# Mutating a helical minibinder against a phage coil protein

The starting design is a 77-residue helical minibinder, modelled against a coil-containing protein from an unclassified tailed phage (Caudoviricetes). Binding effects here, like the structures behind them, are computed predictions and do not come from experiments.

Target sequence: MANNKTLHKAIERCDKRIAQAKNKKRWSRTWEDKDKADEAIKEQESKKLVLKQQIAFNVAVKHEQRIKKAKGTERVQTLDEVGQGRDSLGIDAPW

Starting design: SDDDDEDETREGLRDFREMIPKFADLVVDAGGDVEAALEKYKDDPEKLAFLKNSIKNPLFLKRAKKAIAAKLAAKAS

Folding the sequences together gives this model.
């Protein structure tokens, strides 16, 4: 199980590779090299999506566990309550 | 203290919440069944990965099912 600091570093590596591939595509003189750069970009964007999803899941699971541990003795906002202020950030909303 | 990761927690909870309607839309577009969505998007690596990872998280799936049901009810009527 990767912690969120490790996941953020992996995202930074993806961003670096995307920037490098975009620059390589800009200066490529063959369609093969342009296609290779495009494939690299697509691969890294897909990796980034999975990493971001995993971070969000880890945060939400940790937050829910904190709520359960504190229930009845210390008031911690539930996932429903975190977004219920003026910002309306409720996760349980039907939308 | 518990506030050391406040920015990461706030951002992560926002991302979690925003993924719920995205997941629900994909499922509703496939007819409202998660298995149908997996089949519909089997050739779309980003959507397929998003769907597969989402169903592995019981907390997310519980909330996503509520959103799917609400969207289906709105469309059926």
């Amino acid at each position: 199980m990767a912690n969120n600091k490790t996941l953020h570093k992996a995202i930074e590596r993806c961003d670096k590779r995307i920037a490098q591939a975009k620059n390589k595509k800009r200066w490529s003189r063959t369609w093969e090299d342009k296609d290779k750069a495009d494939e690299a970009i697509k691969e890294q964007e897909s990796k980034k999506l999975v990493l971001k999803q995993q971070i969000a899941f880890n945060v939400a699971v940790k937050h829910e566990q904190r709520i359960k541990k504190a229930k009845g003795t210390e008031r911690v906002q539930t996932l429903d309550e975190v977004g219920q202020g003026r910002d309306s950030l409720g996760i349980d909303a039907p939308w | 203290s518990d506030d050391d990761d406040e920015d990461e927690t706030r951002e992560g909870l926002r991302d979690f919440r925003e993924m719920i309607p995205k997941f629900a839309d994909l499922v509703v577009d496939a007819g409202g069944d998660v298995e149908a969505a997996l089949e519909k998007y089997k050739d779309d690596p980003e959507k397929l990965a998003f769907l597969k990872n989402s169903i592995k998280n019981p907390l997310f799936l519980k909330r996503a099912k509520k959103a799917i049901a609400a969207k289906l009810a709105a469309k059926a009527s």

The binder lays helices 1, 3 and 4 against a largely helical stretch of the target. Its Leu13, Phe16, Leu59 and Phe60 cover a nonpolar patch around the target's Phe57, Val59, Ala60 and Val61. From helix 3, Asn53, Ser54 and the backbone of Phe50 hydrogen-bond to the target's Gln53, while Glu46 rests near the target's Ser46 and Leu49.

Each mutant is compared with the parent sequence, meaning the best design up to that point.

## D5G and F16M

With D5G and F16M in helix 1, the mutant is predicted to bind much more weakly. Position 5 has no steady target contact either way. Met16 keeps the old ring's partners, the target's Phe57 and Ala60, and adds Ala56 and Trp95, but the pose shifts. Either mutation could be responsible, since glycine also tends to loosen a helix.

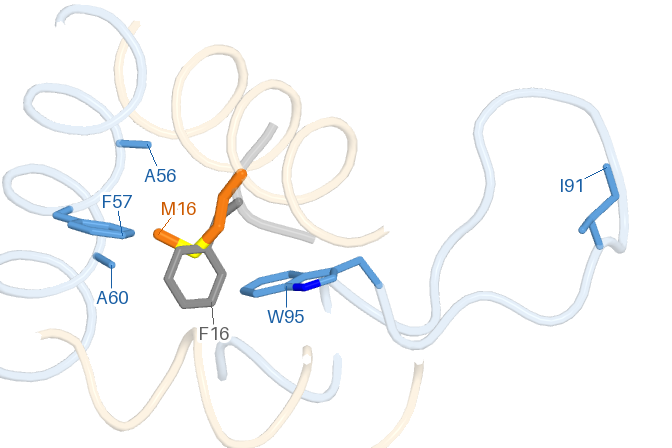
F16M near the target's Ala56, Phe57, Ala60 and Trp95, with the old side chain gray, the new one orange and target residues blue. Dashes in these pictures mark polar contacts in a single prediction; the text counts only contacts that most of the models share.

## E46M

E46M, in helix 3, comes out ahead in the prediction. Glutamate touched the target's Ser46 and Leu49, and methionine extends this to Glu45, Pro94 and Trp95. The binder's Lys22 and Leu26 also engage Trp95. An uncharged side chain is probably easier to bury among these partly nonpolar neighbors. Met46 joins the parent sequence.

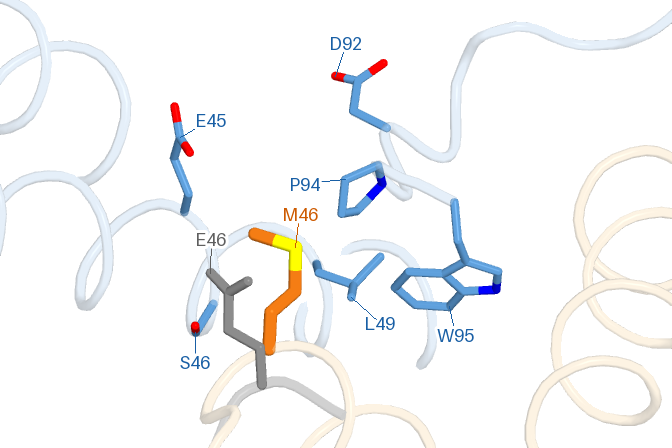
E46M among the target's Glu45, Ser46, Leu49, Pro94 and Trp95.

## F16M

On its own, F16M lowers predicted affinity. Methionine still meets the target's Phe57 and Ala60 and reaches Leu79, while the binder's Lys22 loses its backbone hydrogen bond to the target's Trp95. A flexible chain may fill this spot less snugly than a flat ring.

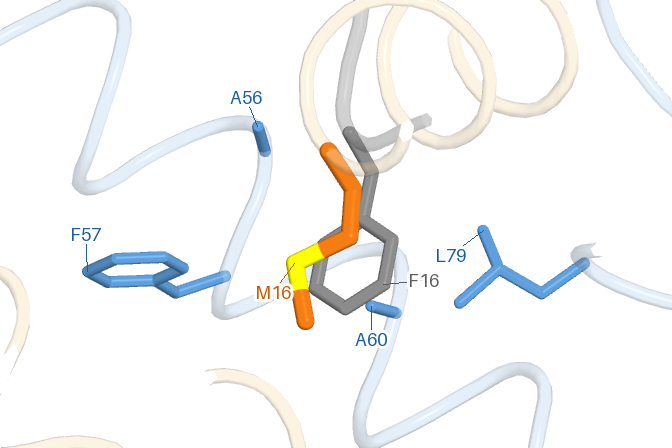
F16M beside the target's Ala56, Phe57, Ala60 and Leu79.

## F16N and P45S

The mutant carrying F16N and P45S is far less likely to bind, by the model, which cannot place it reliably. Pro45, in helix 3, had no steady target contact, whereas Phe16 covered the target's Phe57 and Ala60. A polar amide seems a poor match there, though the two effects cannot be separated.

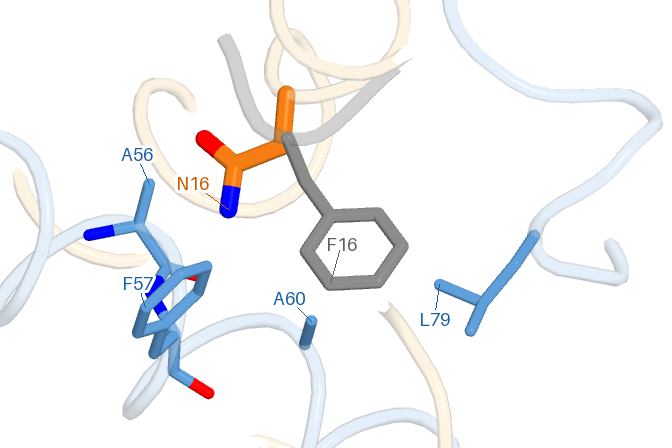
F16N laid onto the parent's pose, near the target's Phe57 and Ala60.

## R14Y and N53S

Combining R14Y with N53S sharply decreases predicted affinity and leaves the binding position uncertain. Arg14, in helix 1, lay against the target's Ser88, and the binder's Asn53 hydrogen-bonded to the target's Gln53. Tyrosine removes a charge and serine shortens the reach, but which matters is unclear.

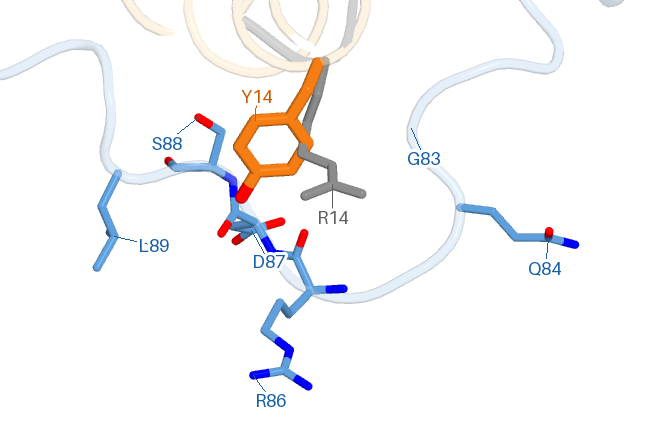
R14Y laid onto the parent's pose, near the target's Arg86, Asp87 and Ser88.

## F16A

F16A scores far below the parent sequence. Where the ring sat against the target's Phe57 and Ala60, alanine only grazes Ala56 and Phe57. The pose shifts, and the binder's Leu13 leaves the target's Val59. A methyl group is presumably too small to fill the space.

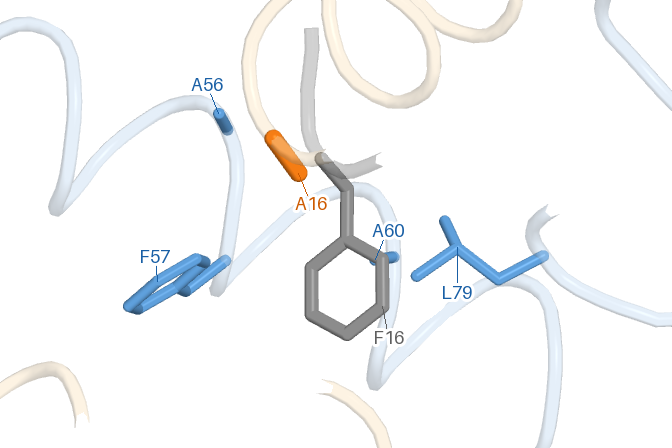
F16A facing the target's Ala56, Phe57 and Ala60.

## F16L

With F16L, the design is much less likely to bind, by the model, and no trustworthy arrangement emerges. Leucine is hydrophobic but branched and smaller than phenylalanine. Together with the methionine and alanine results, this suggests that the target's Phe57 and Ala60 favor the ring's shape as well as its greasiness.

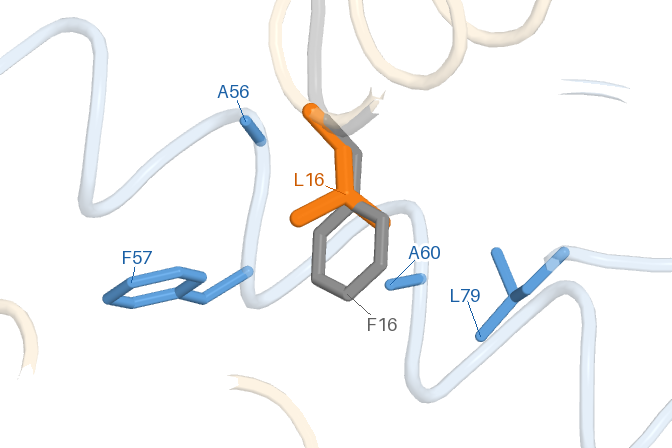
F16L with the target's Ala56, Phe57, Ala60 and Leu79.

## F60L

F60L, in helix 4, comes out behind in the prediction. Leucine touches the target's Phe57, as phenylalanine did, but the binder's Lys22 and Met46 lose interactions with the target's Trp95. Giving up ring-to-ring contact may subtly change how the binder sits.

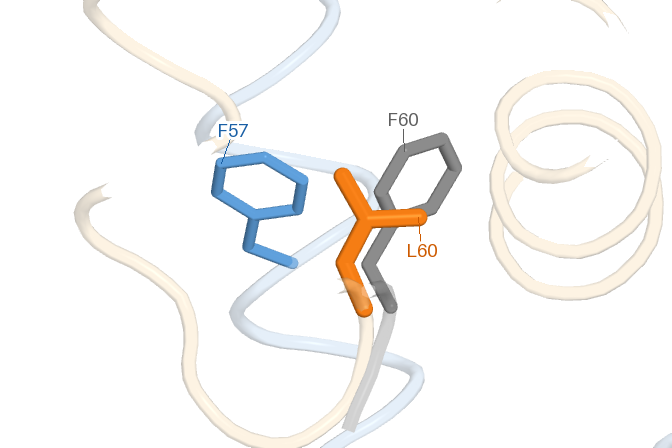
F60L next to the target's Phe57.

## K47E and F50L

Together, K47E and F50L in helix 3 are predicted to weaken binding. The binder's Lys47 and Phe50 both touched the target's Trp95, and neither replacement does. Leu50 only brushes the target's Gln53, without the former backbone hydrogen bond, and the pose moves. Both mutations shed contacts, so either could contribute.

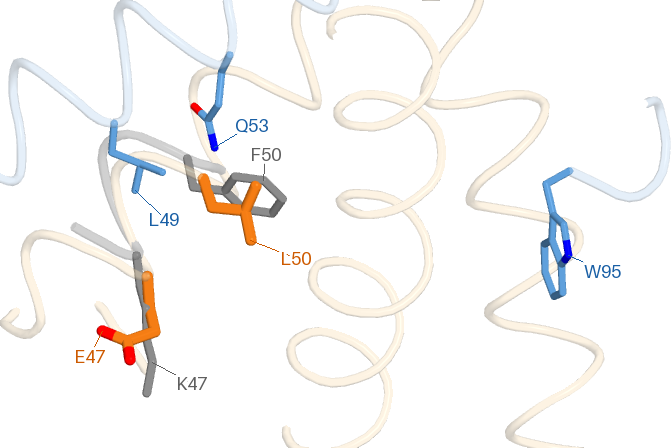
F50L and K47E near the target's Leu49, Gln53 and Trp95.

## L26F and K47E

Pairing L26F in helix 1 with K47E also scores below the parent sequence. Both positions lose the target's Trp95, and the binder shifts, breaking contacts with the target's Val82 and Ile91. K47E is common to this mutant and the previous one, which makes it a suspect without proving it the cause.

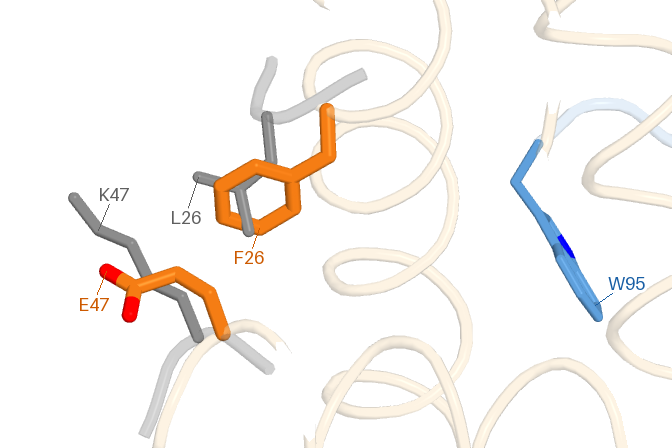
L26F and K47E around the target's Trp95.

## K22M and N53F

The K22M and N53F mutant is predicted to bind more tightly. In helix 1, Met22 gives up lysine's hydrogen bond to the target's Trp95 and settles against Leu49, Ile91, Asp92 and Ala93. In helix 3, Phe53 trades asparagine's hydrogen bond to the target's Gln53 for contact with Val50 and Gln54.

Burying more nonpolar surface plausibly outweighs the lost bonds, though neither mutation can be credited alone. Both enter the parent sequence.

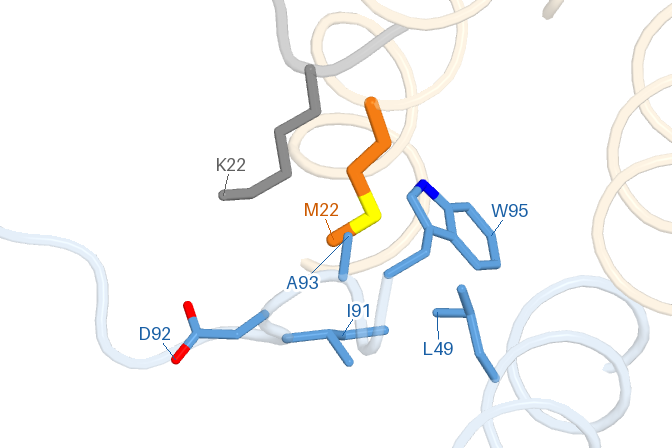
K22M among the target's Leu49, Ile91, Asp92, Ala93 and Trp95.

## F60Y

Predicted affinity decreases with F60Y. Tyrosine meets the target's Phe57 just as phenylalanine does, so the contacts offer no explanation. The added hydroxyl may be awkward to accommodate.

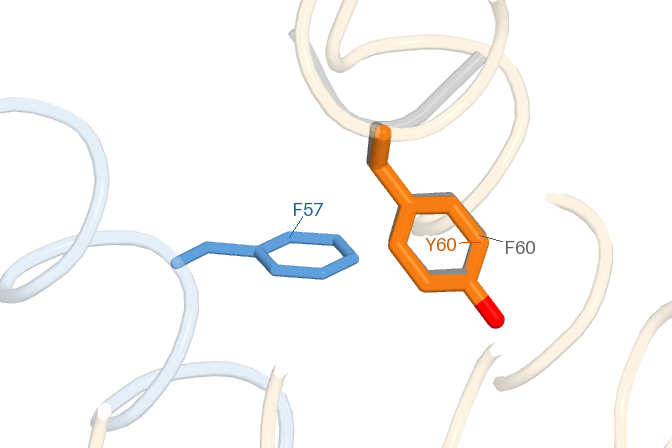
F60Y beside the target's Phe57.

## M46Y

M46Y scores above the parent sequence. Methionine at this stage touched the target's Ser46 and Lys47, and tyrosine keeps both while adding Glu43 and Val50. A broad ring with a polar tip seems suited to this mixed surface, where it can cover valine and the carbon stretches of charged side chains. Tyr46 is carried forward.

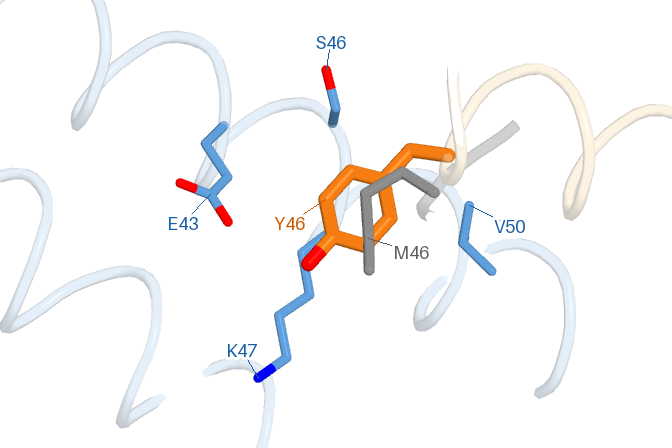
M46Y against the target's Glu43, Ser46, Lys47 and Val50.

## Y46K

Y46K is predicted to bind far more weakly. Lysine keeps the target's Ser46 and meets Lys42, but lets go of Glu43, Lys47 and Val50. The lost coverage, along with a positive charge placed near target lysines, probably explains the drop.

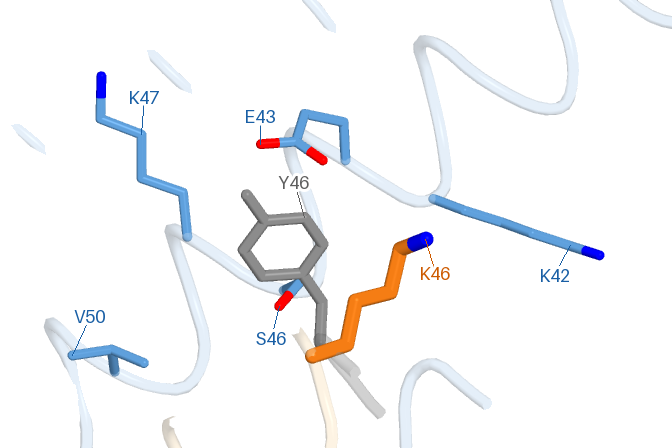
Y46K near the target's Lys42, Glu43, Ser46, Lys47 and Val50.

## F60I

F60I falls well behind in the prediction. Isoleucine has no steady hold on the target's Phe57, and the binder's Glu8 loses its hydrogen bond to the target's Asn4. Since leucine and tyrosine also fall short, this position appears to prefer the reach and flat face of an unsubstituted ring.

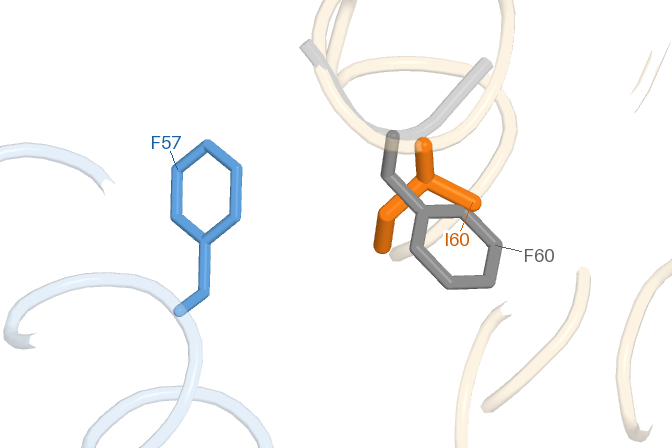
F60I and the target's Phe57, with the old binder laid onto the new pose.

## G12A and Y46M

With G12A and Y46M, the design is less likely to bind, by the model. In helix 1, Ala12 firms up glycine's glancing contact with the target's Val59, but Met46 gives up the target's Glu43 and Val50. Methionine already trailed tyrosine here, so the reversal may account for the loss. Alanine's own effect remains unknown.

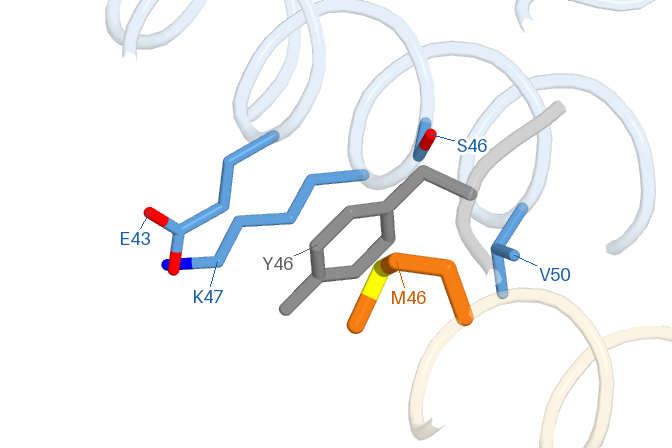
Y46M by the target's Glu43, Ser46, Lys47 and Val50.

## F50K and L59I

F50K with L59I brings a large decrease in predicted affinity. The binder's Ile59 keeps leucine's contacts with the target's Val61 and Glu64. Lys50 retains the backbone hydrogen bond to the target's Gln53 but exchanges Leu49 for Val50 and Trp95. Burying a charge among these nonpolar residues could be costly, although the isoleucine may also play a part.

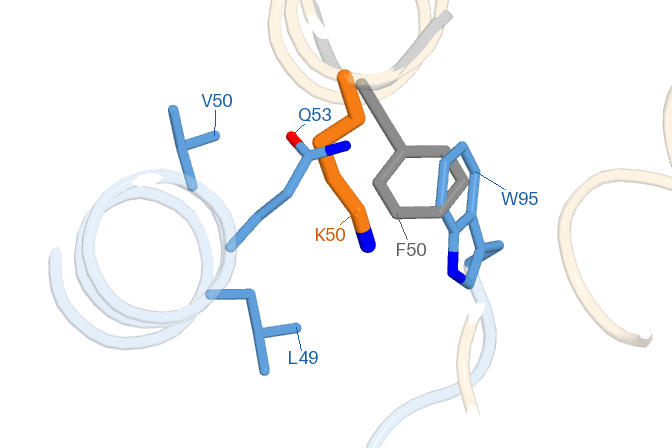
F50K near the target's Leu49, Val50, Gln53 and Trp95, with the old binder laid onto the new pose.

## L13K

The L13K mutant scores far below the parent sequence. Leucine, in helix 1, nestled against the target's Val59, Ala60 and His63. Lysine makes no lasting contact, and the binder adopts a different pose, suggesting that this patch does not readily accept a charge.

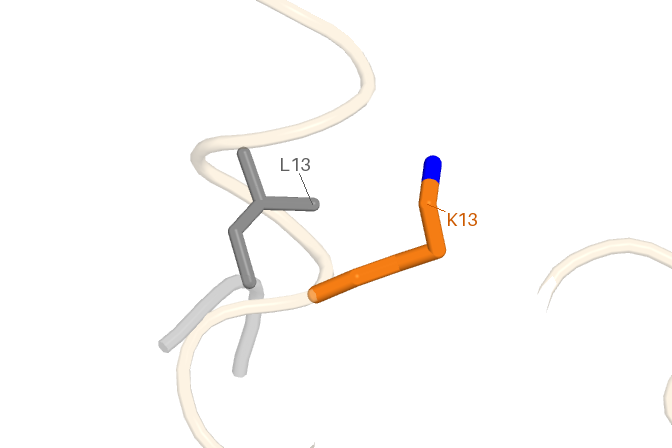
L13K, with the old binder laid onto the new pose and no target residue close enough to draw.

## The final design

The best design carries K22M, E46Y and N53F. It is predicted to bind much more tightly than the start, and its interface is modelled with confidence.

Final sequence: SDDDDEDETREGLRDFREMIPMFADLVVDAGGDVEAALEKYKDDPYKLAFLKFSIKNPLFLKRAKKAIAAKLAAKAS

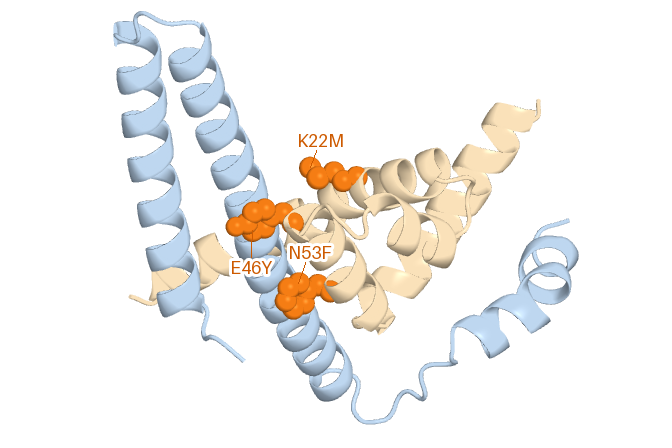
The final complex, with the target pale blue, the binder pale orange and the side chains that differ from the start as orange spheres.

## What this target wants

The predictions favor a hydrophobic center, with binder Phe16 and Phe60 against the target's Phe57 and binder Leu13 against the target's Val59, Ala60 and His63. Every replacement tried at these positions lowers predicted affinity, even conservative ones.

Further along the target helix, the model prefers large, uncharged side chains. At binder position 46, tyrosine outdoes methionine, which outdoes glutamate. Binder Met22 and Phe53, favored as a pair, cover the target's Leu49 and Val50. Phe50 seems worth keeping too, though it is never changed alone. Its backbone and the binder's Ser54 hydrogen-bond to the target's Gln53, while the binder's Glu8 bonds to the target's Asn4 and His8.

The predictions argue against shrinking the rings at binder positions 16 and 60, adding a hydroxyl at 60, or putting lysine at 13, 46 and possibly 50.